The starting design was a 71-residue helical minibinder set against UDP-glucose 4-epimerase, the enzyme that interconverts UDP-glucose and UDP-galactose. All structures and outcomes here are a model's predictions, plausible but never checked by experiment.

Target sequence: MRNVIVTGSEGLVGSLLTRTLEAQGVEVVRYDLELGQDVRVQKDFAEALSGCEGIVHLAAVSRVIWGEQDPELCWATNVGGTQKVIEAAVEARERPWLVFASSREVYGDAAELPVGEDAAKQAVNVYGRAKIRGEELVHAARADGLRTSVVRLSNVYGSTGDHADRVVPAFTRAAALGGVLRVDGLGHTFDFTHVSDTVAGLVAICEQLHAGEARLPDLHLLTGQPTTLEQLARLALAHAHGQAKLVEAPPRSFDVANFYGDPSRARELLGWRAQVDIRSGVRQMVEDFARELGASEGAAASDPNLERVAAAL

Starting binder sequence: DLEKEVRDQFPDLTDLEVELLVEYIKNTTPKSAEESIKIKKEFKEKYGFSEDQIDIIFFLLIYPEFGGYDF

Predicted structure:
């Protein structure tokens, strides 16, 4: 691989992928809304794509909650944007291959665990439905002669630069600060995948598409190891600095989310497996937060407004 | 929505008291476990907050715009 465009290049996955590809001698075109670059502006994307052999399409309204807050933007970006990327790829002289980042959210509330890639797709939110539609568009692009891969990601974590309210950053940052982990739904179960493993899997897929592979089935990059929110919190507490504590919040819902996948397809087709277990990944993030935050000063001085509040409590 | 969370967690506060607590939370960011110990000690010894109140306030100091975890 010599020249690749990465959409969503400034995000959690995209930033590490870009650095990893560059370290391998690949020229990477960074394409991200944070850089003033919108995949929905097809002329601009087509110009940026020129000379690239492949596309890794990560750009999205990337959080379920953002999709719920603005469903029309989520659809326009995640479906409309994917359509624009495909149209540019089909028309490009280089005939670039395309990796589409999908999500475990396409499965919704799966009936059986672990979830295999051929399980029914019954998304329960607009984010998941947009990803299902994106997968359909990418599969249809094979009829236009594109080499494509649909890759479903699962609860990716591993950077202190990630969104502060995502559960792994939230718990590990609180642990580093001796803070409080307030948790609703301790039994909620997820397949947390370290970003370095996600990137290694994406690189392996890119290499197969570059070598001419045109028939990769849908696959997910995940550990196959279920982790409850209670287990995640306990792991963060085990590495906490100071006296962090877990406080169970009152339940907001009766439903308990449960997901973990079958990782065997990626192993069989790519020789890929996750190398970072959740224990090691959580420990590293607690240490990374403690190092980053401890480089600056800041603590409350006496505050007369706080005295007024205290008197009222 | 920090103001809403403060009202929900401290229902006995007046509107002014909510505003004062919200302002404190927005302007206070612990940077280390050592600083957190210091702040919790001040809450208890200087201001007389209960352990439960300290837990609530400290959660909000770390996540002032908390609206639920994303996964």
């Amino acid at each position: 691989m010599r020249n690749v465009i990465v959409t969503g290049s400034e995000g959690l996955v995209g930033s590490l992928l870009t650095r990893t590809l560059e370290a391998q001698g690949v020229e990477v075109v960074r394409y991200d809304l944070e850089l003033g670059q919108d995949v929905r502006v097809q002329k601009d994307f087509a110009e940026a794509l020129s000379g690239c052999e492949g596309i890794v399409h990560l750009a999205a309204v990337s959080r379920v909650i953002w999709g719920e807050q603005d469903p029309e933007l989520c659809w326009a970006t995640n479906v409309g944007g994917t359509q624009k990327v495909i149209e540019a790829a089909v028309e490009a002289r280089e005939r670039p291959w395309l990796v589409f980042a999908s999500s475990r959210e396409v499965y919704g509330d799966a009936a059986e665990l672990p979830v295999g890639e051929d399980a029914a797709k019954q998304a329960v939110n607009v984010y998941g439905r947009a990803k299902i539609r994106g997968e359909e568009l990418v599969h249809a692009a094979r009829a236009d002669g594109l080499r494509t891969s649909v890759v479903r990601l699962s609860n990716v974590y591993g950077s202190t630069g990630d969104h502060a309210d995502r559960v792994v950053p939230a718990f590990t940052r609180a642990a580093a600060l001796g803070g409080v982990l307030r948790v609703d739904g301790l039994g909620h179960t997820f397949d947390f995948t370290h970003v370095s493993d996600t990137v290694a899997g994406l690189v392996a897929i890119c290499e197969q598409l570059h070598a001419g592979e045109a028939r990769l089935p849908d696959l997910h990059l995940l550990t196959g190891q279920p982790t409850t929110l209670e287990q995640l919190a306990r792991l963060a507490l085990a590495h906490a600095h100071g006296q962090a504590k877990l406080v169970e919040a009152p339940p907001r819902s009766f439903d308990v989310a449960n997901f973990y996948g079958d990782p065997s397809r990626a192993r069989e087709l790519l020789g890929w497996r996750a190398q970072v277990d959740i224990r090691s990944g959580v420990r590293q993030m607690v240490e990374d937060f403690a190092r980053e935050l401890g480089a600056s000063e800041g603590a409350a001085a006496s505050d007369p407004n706080l005295e007024r509040v205290a008197a009222a409590l | 929505d920090l103001e809403k969370e403060v009202r929900d967690q401290f229902p006995d506060l007046t509107d002014l008291e909510v505003e004062l607590l919200v302002e404190y939370i927005k302007n206070t960011t612990p940077k280390s476990a050592e600083e957190s110990i210091k702040i919790k000690k001040e809450f208890k010894e200087k201001y007389g907050f209960s352990e439960d109140q300290i837990d609530i306030i400290f959660f909000l100091l770390i996540y002032p715009e908390f609206g639920g975890y994303d996964f």

The binder met the target in three areas. Its Phe10, Leu13, Leu20, Leu21, Tyr24, Phe43, Tyr47 and Phe49 gathered around the target's C-terminal helix and the chain end at Leu313. Its third and fourth helices ran along the target from Leu177 to Arg182, flanked by salt bridges from binder Glu5 to target Arg182 and from binder Asp55 to target Lys245. Its tail, ending in Tyr69, Asp70 and Phe71, reached the surface around target Val167. Each trial was built on, and compared with, the best design so far, called the incumbent.

Trial 1 made the substitution p.Phe43Leu in the third helix, and the predicted effect was positive. The phenylalanine had rested against target Leu306, which the smaller leucine only grazed. Meanwhile, binder Leu20 and Phe49 both gained contact with target Val309. Removing bulk may have let these neighbours settle more closely around the target's hydrophobic helix. This variant became the incumbent.

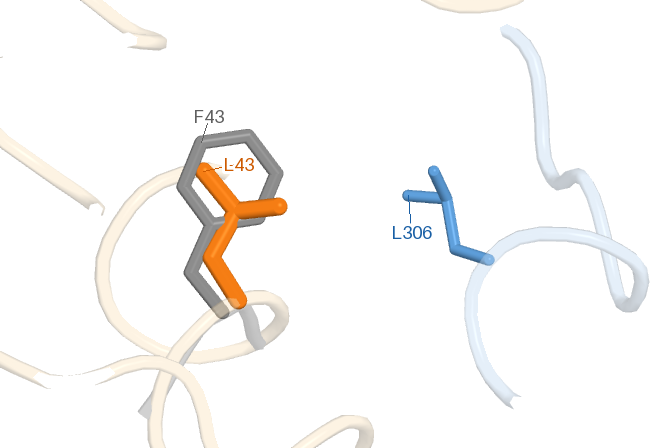
Binder p.Phe43Leu beside target Leu306, with the old side chain in gray, the new one in orange and the target in blue. Throughout, dashed lines are the polar contacts of just the one model drawn; the text goes by what most predictions agree on, which may be fewer bonds.

Trial 2 introduced p.Leu16Asp + p.Ile37Glu, and the design was predicted to bind more tightly. In the second helix, Leu16 had leaned on target Arg308, whereas Asp16 hardly reached it. In the third helix, Ile37 had no stable partner, and Glu37 brushed target Gln243. Binder Glu17 also lost contact with target Ala312. Acidic groups might suit these basic and polar neighbours, but the contacts explain little, and neither substitution can be credited alone. Both were carried forward.

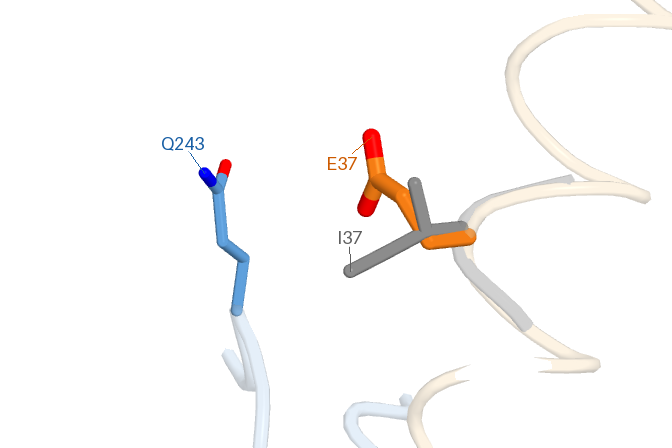
Binder p.Ile37Glu next to target Gln243.

In trial 3, p.Lys40His in the third helix left predicted binding about the same. The lysine had donated hydrogen bonds to the target backbone at Gly178 and Gln243, while the shorter histidine made no lasting contact. Those bonds may have been worth little more than the bonds to water they replaced. The incumbent kept Lys40.

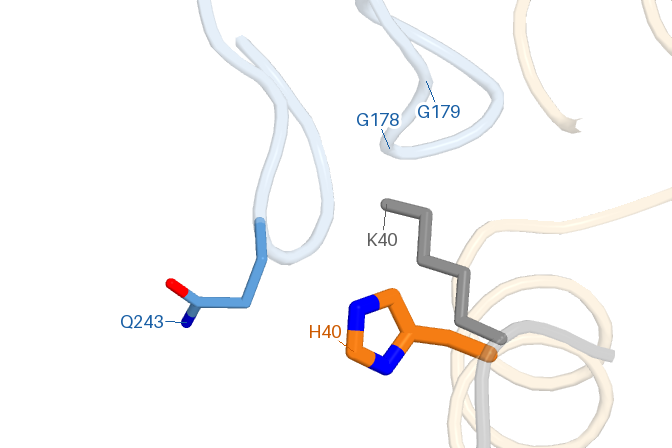
Binder p.Lys40His with target Gly178, Gly179 and Gln243.

Trial 4 combined two loop substitutions, p.Phe49Gln + p.Tyr69Val, with a strongly negative predicted effect. Phe49 had covered target Leu306, Val309, Ala310 and Leu313, of which the polar glutamine kept only Leu313. Tyr69 had lain against target Val167, Ala170, Phe171 and Arg182 and formed a hydrogen bond to the Arg182 backbone. Valine retained Val167 and Ala170, and its own backbone bonded to target Arg252, but binder Asp70 and Phe71 lost contacts with target Arg166. Both substitutions gave up nonpolar packing, so either could have driven the loss. Neither was kept.

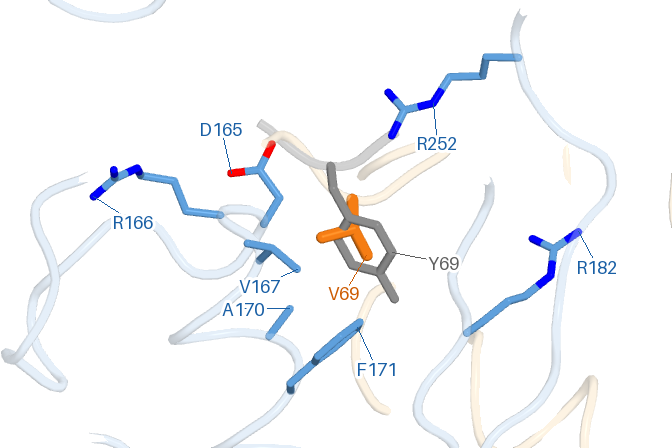
Binder p.Tyr69Val among target residues including Val167, Ala170, Phe171, Arg182 and Arg252.

Trial 5 tested p.Tyr69Thr alone, and this variant was predicted to bind more weakly. Of the tyrosine's target partners, threonine held only Val167, and the end of the binder's tail again lost its contacts with target Arg166. A short, branched side chain probably cannot span the space that the ring and its hydroxyl filled. Tyr69 stayed.

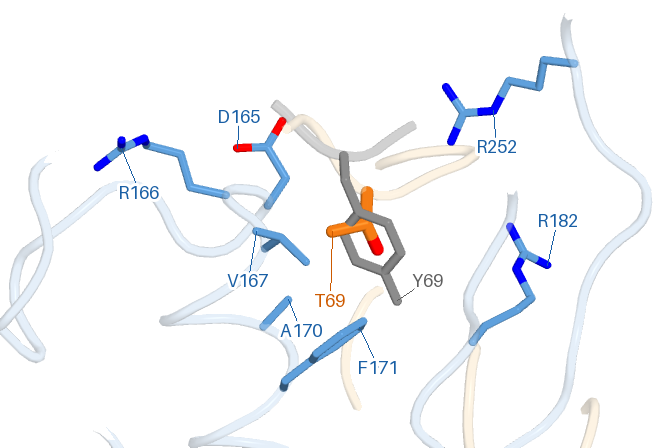
Binder p.Tyr69Thr with nearby target residues, including Arg166, Val167, Ala170, Phe171 and Arg182.

For trial 6, p.Tyr63Phe in the loop after the fourth helix, the predicted effect was positive. Removing the hydroxyl ended a hydrogen bond to the backbone of target Ala170, while the ring remained against that residue. A hydroxyl must shed water to enter an interface, and here its bond may not have repaid that cost. The Phe63 design took over as the incumbent.

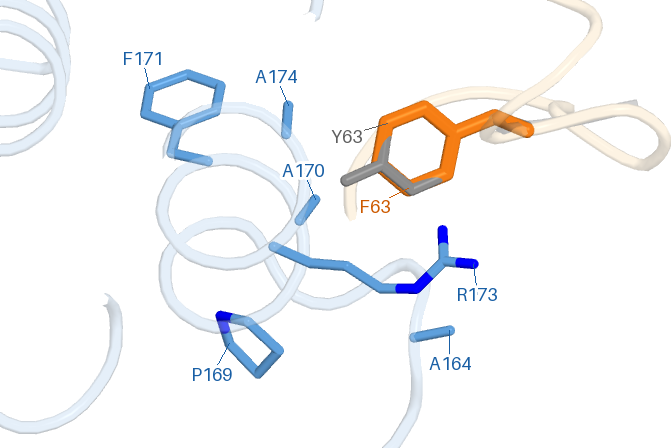
Binder p.Tyr63Phe near target Ala164, Pro169, Ala170, Phe171, Arg173 and Ala174.

Trial 7 placed p.Phe59Gln in the fourth helix, giving a design predicted to bind much more weakly. The phenylalanine had lain across target Val180 and Arg182, but glutamine touched only the arginine. The salt bridge from binder Glu5 to Arg182 disappeared, as did a hydrogen bond that the incumbent's Glu37 made to the backbone of target Gln243. A flexible amide is probably a poor replacement for a flat, nonpolar ring on this surface. The variant was set aside.

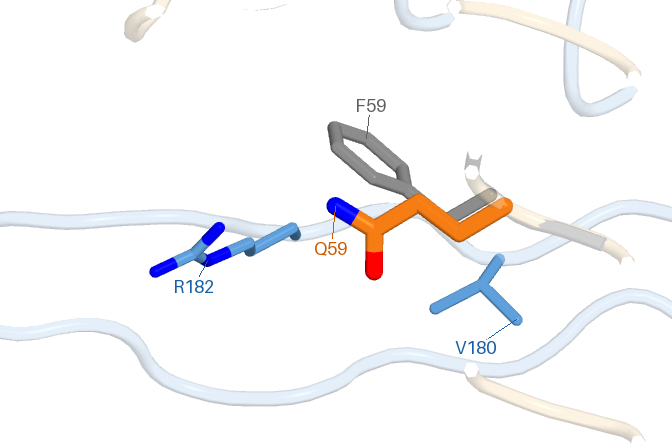
Binder p.Phe59Gln facing target Val180 and Arg182.

Trial 8 paired p.Leu20Tyr + p.Tyr69Phe, and the predicted effect was negative. In the second helix, Tyr20 kept the leucine's contact with target Val309, added Asn305 and Arg308, and formed a hydrogen bond to the latter. Phe69 stayed on target Val167, Ala170 and Phe171 but traded Arg182, including the backbone hydrogen bond, for Val183. Broader contact at position 20 thus did not ensure a better design, although this trial could not separate the two effects. The incumbent stood.

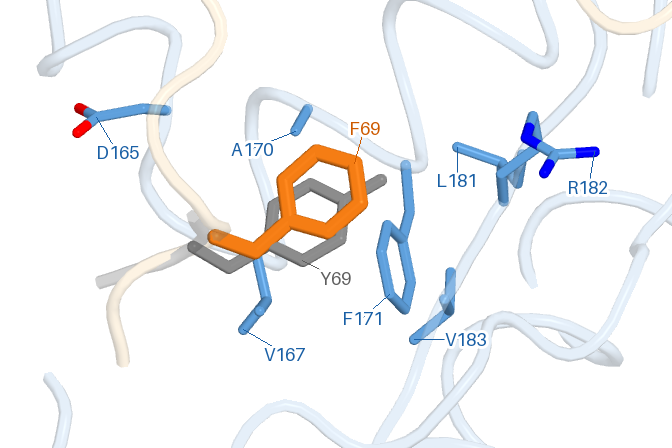
Binder p.Tyr69Phe among target residues including Val167, Phe171, Leu181, Arg182 and Val183.

With p.Thr29Gly, in the loop between the second and third helices, the design in trial 9 was predicted to bind far more weakly. Threonine had only skimmed target Gly298 and Ala299, and glycine had no steady partner, a difference that seems too small to explain the result. Nearby, binder Lys31 lost its hold on target Ser296 and Gly298. Glycine frees the backbone, so it may have loosened a loop that positioned other residues. Thr29 was retained.

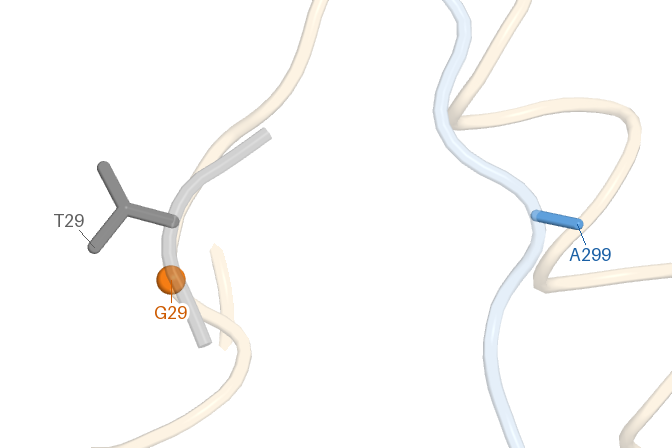
Binder p.Thr29Gly beside target Ala299.

Trial 10, p.Asn27Ser in the second helix, had an essentially neutral predicted effect. Asparagine had made glancing contact with target Ala299 and Ala300, and serine did so with Ala299 alone. Binder Glu37 lost its hydrogen bond to target Gln243 at no evident cost. Either small polar residue seemed acceptable at this edge of the interface, and the incumbent was unchanged.

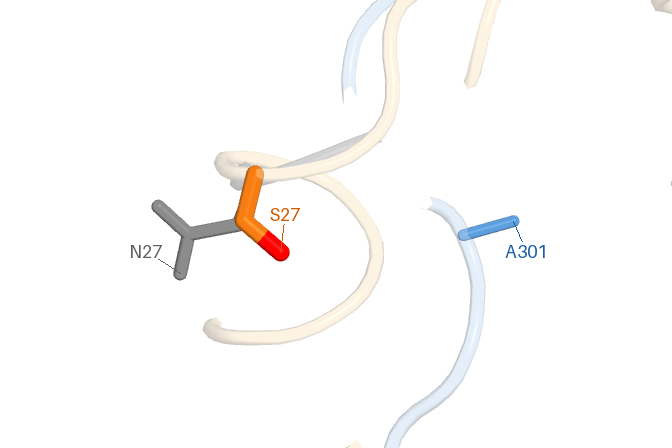
Binder p.Asn27Ser shown with target Ala301.

Trial 11 brought in p.Gln9Glu + p.Gln53Glu, with no appreciable change in predicted binding. In the first helix, Glu9 turned a faint contact with target Arg182 into a salt bridge, while binder Glu5 lost its own bridge to that arginine. In the fourth helix, Glu53 rested on target Leu313 as the glutamine had. One acid apparently just replaced another as the arginine's partner. The pair was not carried forward.

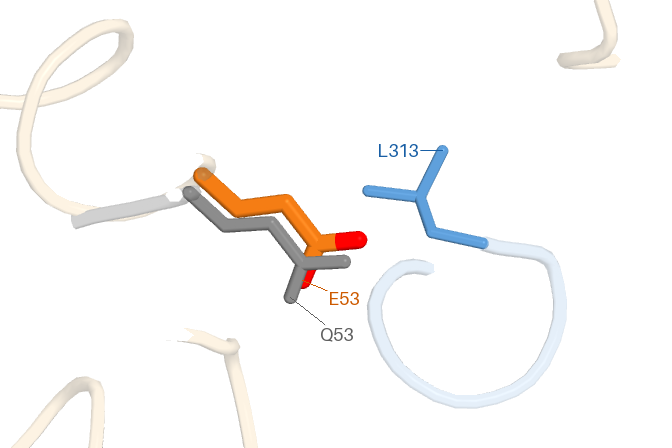
Binder p.Gln53Glu alongside target Leu313.

In trial 12, the loop substitution p.Phe63Val had a negative predicted effect. Valine lost the ring's contact with target Ala170 and only just reached Ala164, although binder Ile62 gained packing against target Arg173. Read alongside trial 6, this suggests that position 63 could spare the hydroxyl but needed the reach of the ring. Phe63 remained.

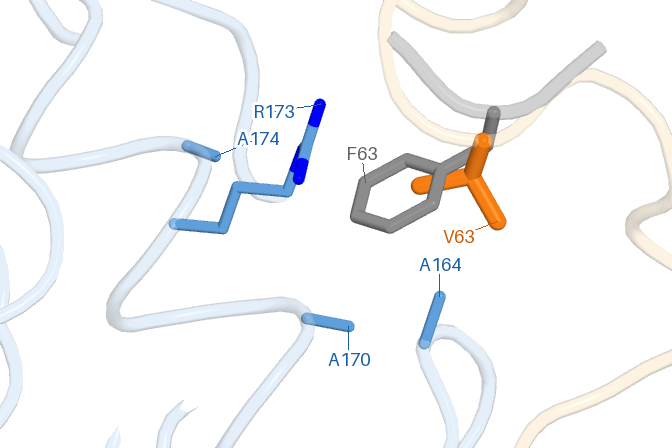
Binder p.Phe63Val with target Ala164, Ala170, Arg173 and Ala174.

Trial 13 carried p.Glu5Trp + p.Tyr69Met and was predicted to bind much more weakly. In the first helix, tryptophan gave up the salt bridge to target Arg182 and found no stable replacement. Methionine preserved packing with target Val167, Ala170 and Phe171, and its backbone bonded to target Arg252, but it too let go of Arg182. Releasing that arginine at both positions may explain the size of the drop, though each substitution's share is unknown. Both were discarded.

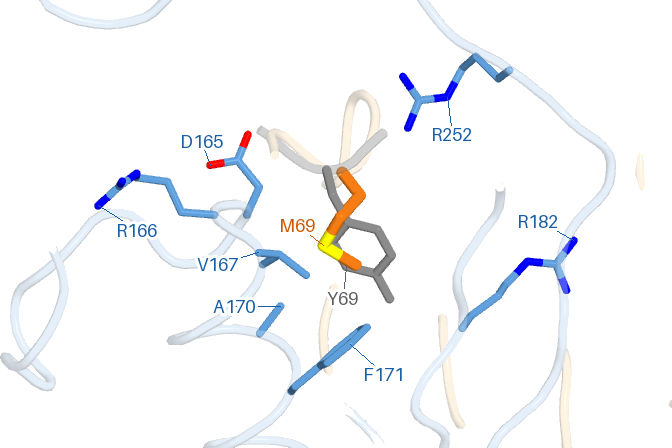
Binder p.Tyr69Met amid target residues including Val167, Ala170, Phe171, Arg182 and Arg252.

Trial 14 made p.Tyr69Phe by itself, and the predicted effect was negative. As in trial 8, the ring kept target Val167, Ala170 and Phe171 and gained Val183, while losing both its packing and its hydrogen bond with Arg182. The salt bridge from binder Glu5 also went. Since only a hydroxyl was removed, that group appears useful here, unlike at position 63, perhaps because it anchors the ring to the target backbone. The incumbent kept its tyrosine.

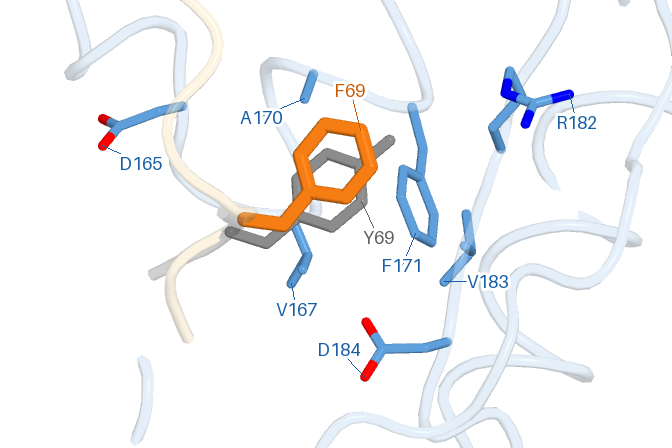
Binder p.Tyr69Phe near target residues including Val167, Ala170, Phe171, Arg182, Val183 and Asp184.

The design in trial 15, p.Phe59Tyr, was predicted to bind more weakly. Like glutamine before it, tyrosine stayed against target Arg182 but lost Val180, and the polar links from binder Glu5 and Glu37 fell away. The penalty was smaller than with glutamine, suggesting that a ring helps here but that an added polar group disturbs its fit. Phe59 was kept.

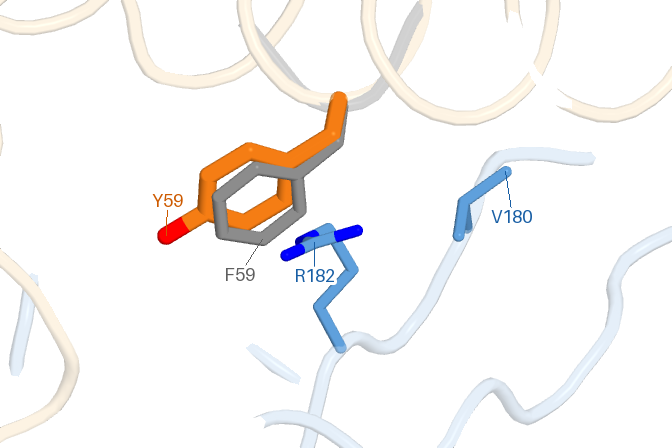
Binder p.Phe59Tyr opposite target Val180 and Arg182.

Trial 16 reversed a charge with p.Glu5Lys, and the predicted effect was negative. The salt bridge to target Arg182 vanished, and lysine made no consistent target contact. Binder Lys31 also slipped off target Ser296. Lost attraction to the arginine, possibly with some repulsion, is a reasonable explanation. The incumbent retained Glu5.

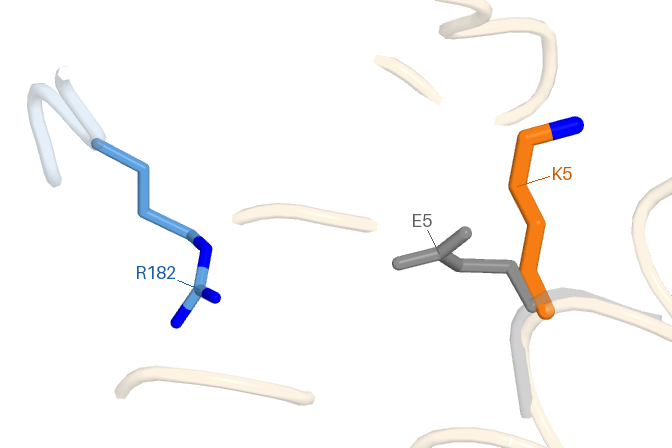
Binder p.Glu5Lys with target Arg182.

The best design overall was the incumbent from trial 6, carrying p.Leu16Asp + p.Ile37Glu + p.Phe43Leu + p.Tyr63Phe. It was predicted to bind far more tightly than the starting design, and its interface was modelled with confidence.

Final binder sequence: DLEKEVRDQFPDLTDDEVELLVEYIKNTTPKSAEESEKIKKELKEKYGFSEDQIDIIFFLLIFPEFGGYDF

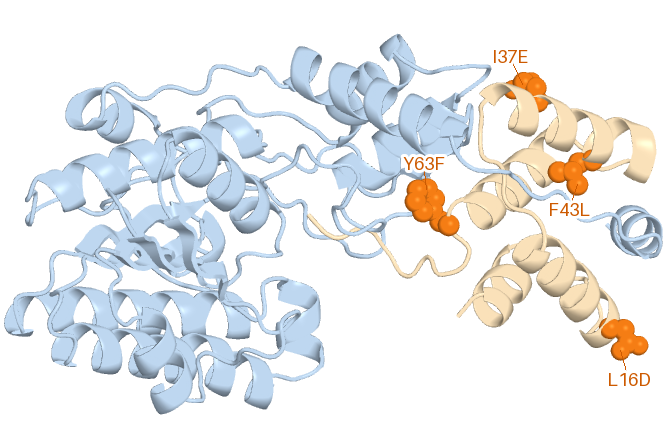
The whole final complex, with the target in pale blue, the binder in pale orange and side chains that differ from the start as orange spheres.

Against this target, the predictions favor aromatic side chains whose polarity matches their site. Binder position 69 did best as tyrosine, with its ring against target Val167, Ala170 and Phe171 and a hydrogen bond to the Arg182 backbone. Positions 59 and 63 did best as phenylalanine, the former across target Val180 and Arg182 and the latter on Ala170. An acid within reach of target Arg182, supplied here by binder Glu5, was also favored.

Around the target's C-terminal helix, the predictions favor a hydrophobic lining, with leucine at binder position 43 and probably phenylalanine at 49. Acids at binder positions 16 and 37 were favored as a pair, while positions 27 and 40, and 9 and 53 together, tolerated the polar replacements tried. The changes to avoid, on these predictions, are replacing the rings at 59, 63 or 69 with nonaromatic side chains, adding a hydroxyl at 59 or 63, removing the one at 69, placing a positive charge at 5, and putting glycine in the loop at 29.